Q: What surface of the target does the binder cover?

A: The target is probable trafficking protein particle complex subunit 2 from Nematostella vectensis. The 94-residue minibinder lies across its helices and loops, from a largely hydrophobic patch to a lysine-rich helix. Every structure and outcome here is a computed prediction, with no laboratory measurement behind it.

Q: The target sequence is: MLGNYYFAIVGHYDNPVYEKEFNQQMKMDSNDHRHLNQFIVHAALDLVDESMWGTTGMYLKSVDKFNEWFVSAFDPPLSWIIDPQFFLDLTSWMRFMMLHDVKNDDGIKNFFSDVYETFIKVLMNPFYEINSKIKSANFDKKVLLAAKKHILP

The starting binder, our first parent, is: SEAEELVENLEMALGKEEEIAEMMKDLKDAYEENGSVDLYDAFSTAKEALGVAYFIQDIAENAIFYYVKEANPGLDEEEQDDKALEEIDKIFNN

Here is the predicted structure of the unmutated complex.
Amino acid sequence: MLGNYYFAIVGHYDNPVYEKEFNQQMKMDSNDHRHLNQFIVHAALDLVDESMWGTTGMYLKSVDKFNEWFVSAFDPPLSWIIDPQFFLDLTSWMRFMMLHDVKNDDGIKNFFSDVYETFIKVLMNPFYEINSKIKSANFDKKVLLAAKKHILP
Amino acid sequence: SEAEELVENLEMALGKEEEIAEMMKDLKDAYEENGSVDLYDAFSTAKEALGVAYFIQDIAENAIFYYVKEANPGLDEEEQDDKALEEIDKIFNN
Repeated sequence: MLGNYYFAIVGHYDNPVYEKEFNQQMKMDSNDHRHLNQFIVHAALDLVDESMWGTTGMYLKSVDKFNEWFVSAFDPPLSWIIDPQFFLDLTSWMRFMMLHDVKNDDGIKNFFSDVYETFIKVLMNPFYEINSKIKSANFDKKVLLAAKKHILP
Repeated sequence: SEAEELVENLEMALGKEEEIAEMMKDLKDAYEENGSVDLYDAFSTAKEALGVAYFIQDIAENAIFYYVKEANPGLDEEEQDDKALEEIDKIFNN
């Protein structure tokens, strides 16, 4: 099924540490990109307000009923790699977000799962600065591979 | 060659990463139940080992991208990247 997808990993200060779009039908202009970023930030804030515990896996919310835009979110389980003495380390609140205009729950779930495994390797890299943008070309290529496997026909 | 030897050594070193990750989870759970300094030190050591392994894996994967690009100049960039990702999967995911 053809659709438009916008993936982001949102950090502690509601800042995107990674962004990628997979638009299969129509390329959005720069004004549409700013609008989508605003939706991602608002959806991330909503999830923080709901106090997700990381056991739900996926959260789906309609953000534009006239165009049927949805936000899917995933709270990656990061507690197992966080140093037990970092009580104020809120980088464990990083969240995966997908803005999309087609329903594809299984595909997006599998995409998040694949990206999670790669994301762990980025976070565990001793030279990665927490809450900074992910600049790895290797990571970017693996995100694209996960999209080709699970959400792009 | 030196590149082939590096890959072989990395494969041997990285073959334990899932075991280390599981050990980290168990050690953290045990630390949260018991608060032992020895459990914290074991967790920290395991985390450092896994982080180094992932850092080395990233270096090796970037070298594979470079090697595949140089060995296949007739392929476009997307084809080169796909080929490199296939080789990476063979080496690190059996």

What does L85F do in the binder's third helix?

A: Predicted affinity is about unchanged, so the parent stays. Leucine rests against target Leu145. Phenylalanine also reaches target Lys141 and Lys142, but the wider contact brings no evident benefit.

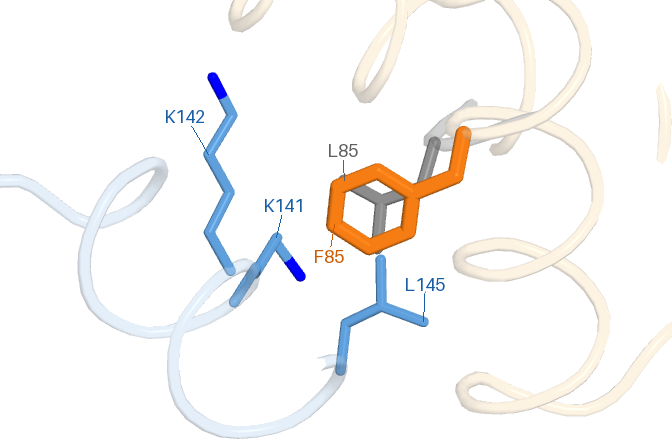
L85F beside target Lys141, Lys142 and Leu145, with the old side chain gray, the new one orange and target residues blue. Throughout, dashed lines are the polar contacts of just the one model drawn; only those that persist from model to model count as bonds in the text.

Q: And E48L, in the second helix?

A: It is expected to help, and joins the parent. Glutamate has no lasting partner on the target, whereas leucine meets target Pro126, whose nonpolar ring plausibly suits it. Binder Met12 and Lys16 also engage that loop, while binder Ala21 and Met24 leave target Trp80.

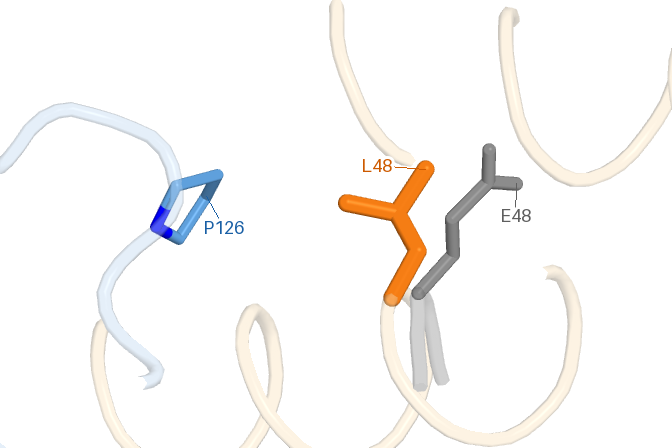
E48L beside target Pro126.

Q: What about M12I+K16F+Y40M+F43M, across the first two helices?

A: Predicted affinity decreases sharply. Binder positions 12, 16 and 43 keep their partners, but position 40 loses target Pro84, and binder Leu48 loses target Pro126. Poorer packing around these prolines may matter, though no single edit can be blamed.

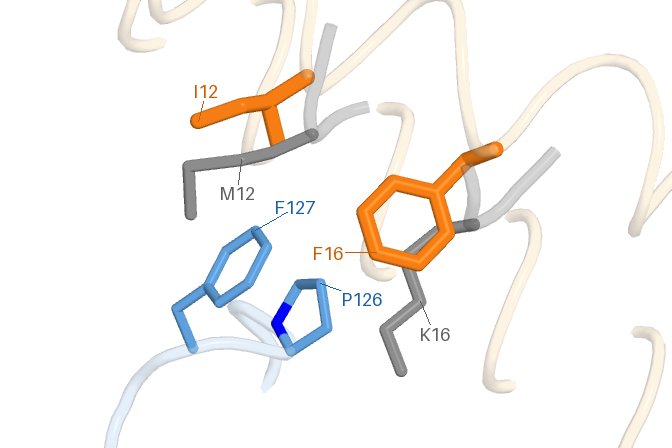
K16F and M12I beside target Pro126 and Phe127.

Q: How does E61Y fare in the second helix?

A: It is far inferior by the score. Glutamate hydrogen-bonds to target Asn138 and forms a salt bridge with target Lys142. Tyrosine merely leans on that asparagine, which also loses its bond to binder Asp58. A bulky ring seems to disrupt this polar cluster.

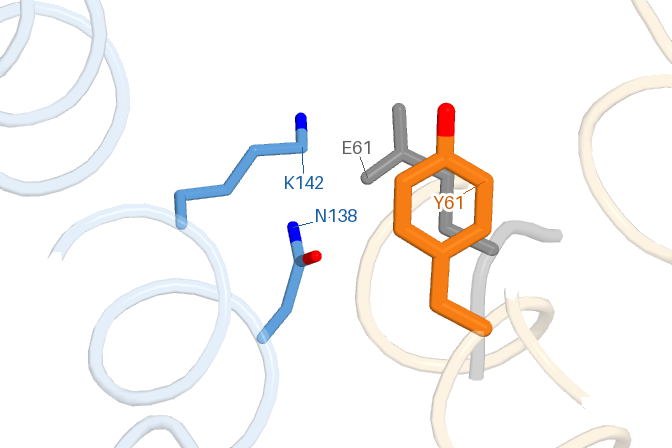
E61Y beside target Asn138 and Lys142.

Q: What comes of D41E+I56L+D58E+D81E, in the second and third helices?

A: This step is expected to hurt. Binder positions 41 and 56 stay out of contact, and 58 moves its hydrogen bond from target Asn138 to Ser136. Binder position 81 loses its salt bridge to target Lys141 despite keeping its charge. That could be costly, but first-helix contacts shift too.

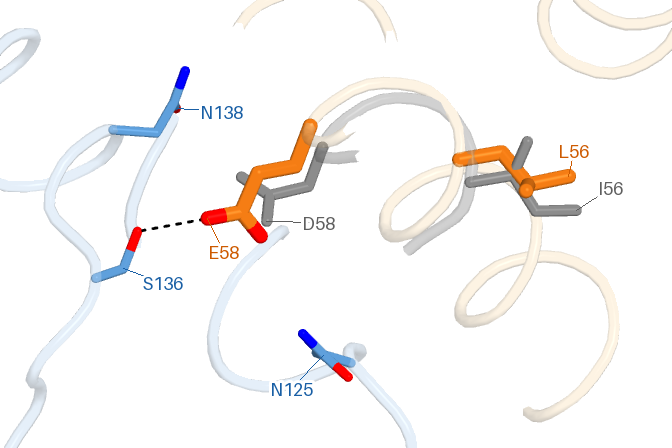
D58E and I56L with target Asn125, Ser136 and Asn138.

Q: And K16W+F55Y+F65D+E78W, spanning all three helices?

A: Predicted affinity decreases greatly, and the binder can no longer be placed reliably. In the parent, Lys16 and Phe55 touch target Phe127, Phe65 lies against target Lys141, and Glu78 pairs with target Lys148. Both ends of the interface change at once, leaving the cause unresolved.

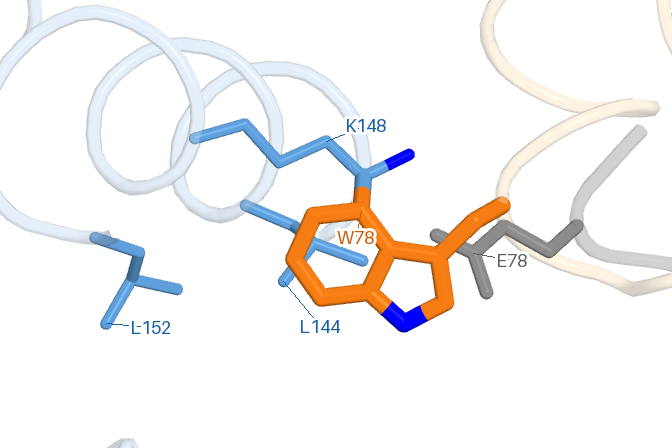
E78W with target Leu144, Lys148 and Leu152.

Q: What does L6I+E22Q+Y31K+Y67M do in the first two helices?

A: It is superior by the score and becomes the parent. None of these positions touches the target consistently before or after, and binder Lys47 loses contact with target Pro84. The contacts do not explain the gain.

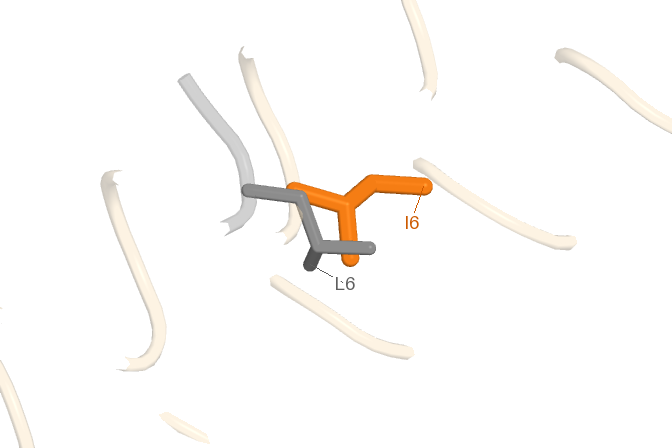
L6I, with no target residue near enough to draw.

Q: How about L14E+K47F+Q80I, one edit per helix?

A: It is expected to hurt badly, and the binding arrangement becomes uncertain. Of the replaced residues, only Lys47 engages the target, hydrogen-bonding to the backbone of target Ile81 and Ile82. A phenylalanine side chain cannot do that and may fit poorly, but the other edits could also contribute.

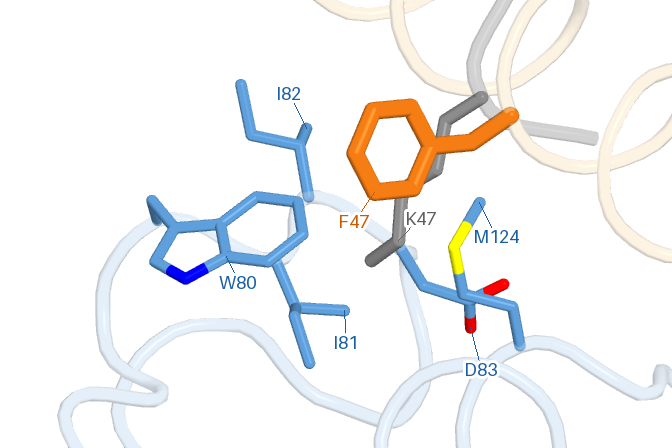
K47F with target Trp80, Ile81, Ile82 and Met124.

Q: What happens with K47H+Y54F+D58E, all in the second helix?

A: Predicted affinity increases, and all three carry forward. Binder His47 hydrogen-bonds to the backbone of target Trp80 and Ile81 and nestles against target Trp80, Pro84 and Met124. Binder Phe54 keeps tyrosine's contacts with target Lys121 and Met124. Binder Glu58 bonds to target Ser136, while binder Asn62 gains a bond to target Asn138. The credit belongs to the group, and D58E also appears in an earlier, inferior step.

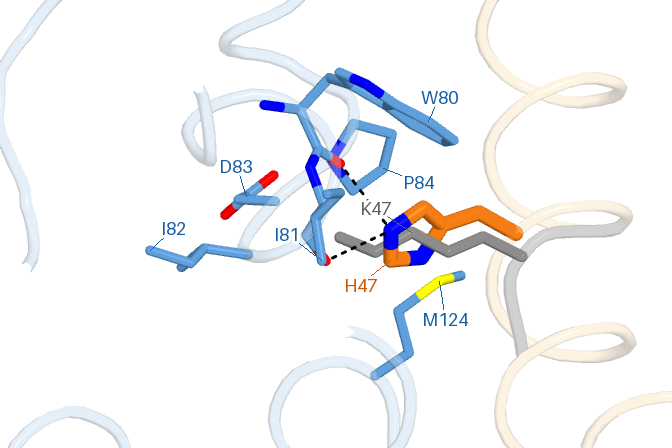
K47H with target Trp80, Ile81, Pro84 and Met124.

Q: What about H47L on its own?

A: It is about level by the score, so histidine stays. Leucine gives up the backbone bonds but still touches target Trp80 and Pro84. This suggests that nonpolar packing can suffice here, and that missing bonds alone are unlikely to explain the step containing K47F.

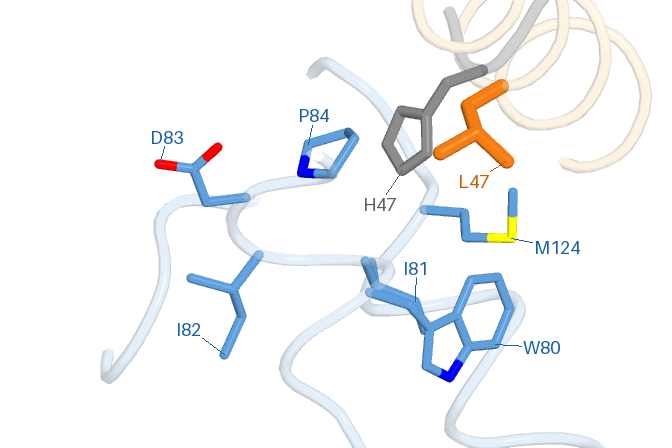
H47L with target Trp80, Ile81, Pro84 and Met124.

Q: And F55H+E58L+E61T, further along that helix?

A: It is far inferior by the score, with no dependable placement of the binder. The parent's Phe55 sits against target Asn125 and Phe127, while its two glutamates bond to target Ser136, Asn138 and Lys142. A more polar ring and the removal of both carboxylates may together mismatch that surface.

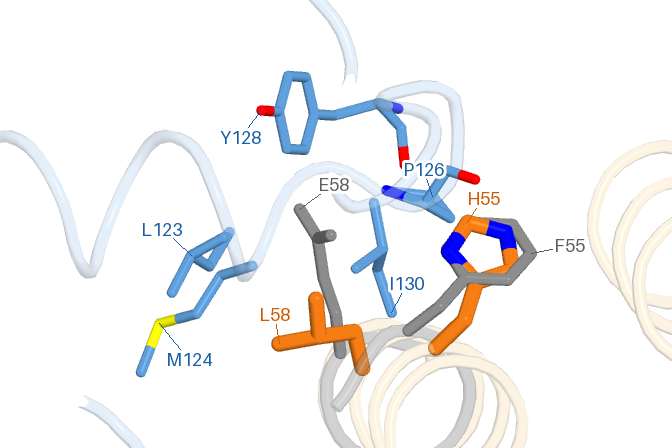
F55H and E58L near target Met124, Pro126 and Tyr128, with the old binder laid onto the new pose.

Q: What follows from M12K+L14A+F54Y+E87I, spread over the three helices?

A: Predicted affinity hardly moves, and the parent is kept. Binder Lys12 touches target Phe127 as methionine does, presumably through its hydrocarbon stem. Either ring at binder position 54 meets target Lys121 and Met124, and the other edited sites make no regular contact.

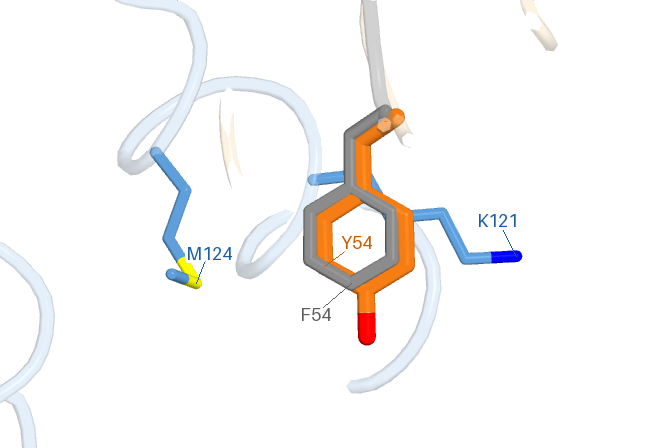
F54Y beside target Lys121 and Met124.

Q: How does F65Q fare in the second helix?

A: It is expected to hurt slightly, so phenylalanine stays. Glutamine keeps the contact with target Lys141 and adds a hydrogen bond to it, but binder Asn62 loses its bond to target Asn138. The new bond may not repay the loss of a broad ring against the lysine.

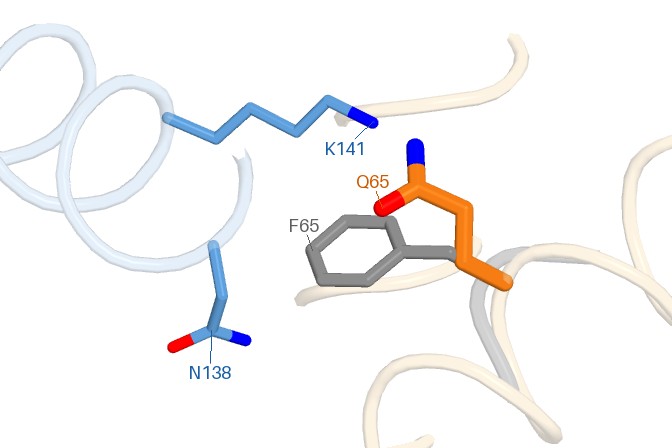
F65Q with target Asn138 and Lys141.

Q: And E61Q, a turn earlier?

A: It is expected to make little difference, and is not kept. Glutamine loses the salt bridge but hydrogen-bonds to both target Asn138 and Lys142. Set beside E61Y, this suggests that shape and hydrogen bonding matter more here than charge.

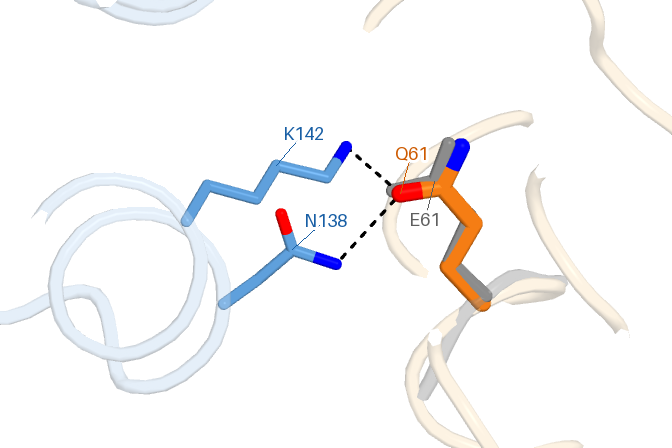
E61Q beside target Asn138 and Lys142.

Q: Which design ranks highest overall?

A: The one carrying L6I+E22Q+Y31K+K47H+E48L+Y54F+D58E+Y67M. It is far superior to the start by the score, and its interface is confidently predicted.

Its sequence is: SEAEEIVENLEMALGKEEEIAQMMKDLKDAKEENGSVDLYDAFSTAHLALGVAFFIQEIAENAIFYMVKEANPGLDEEEQDDKALEEIDKIFNN

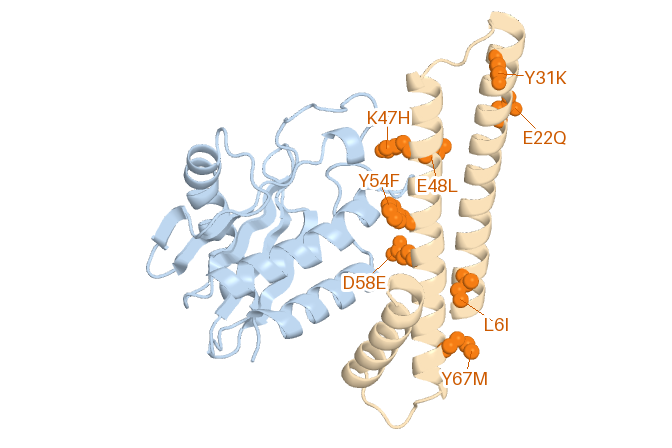
The final complex, with the target pale blue, the binder pale orange and side chains that differ from the start as orange spheres.

Q: What does this target want from a binder?

A: The predictions favor a second helix that runs from nonpolar to polar. Binder Phe43, Leu48, Leu50, Phe54 and Phe55 cover target Pro84, Met124, Pro126 and Phe127, with Leu48 the only edit shown to help alone. Binder position 47 accepts histidine or leucine, and 54 appears to take phenylalanine or tyrosine. Binder Glu58, Asn62 and either glutamate or glutamine at 61 supply hydrogen bonds around target Ser136, Asn138 and Lys142.

Along the lysine-rich helix, they favor binder Phe65 and Asp81 against target Lys141, binder Glu78 and Asp82 opposite target Lys148, and leucine or phenylalanine at binder position 85. They argue against tyrosine at 61 and, mildly, glutamine at 65. Lengthening Asp81 or placing phenylalanine at 47 is suspect, though only from grouped edits.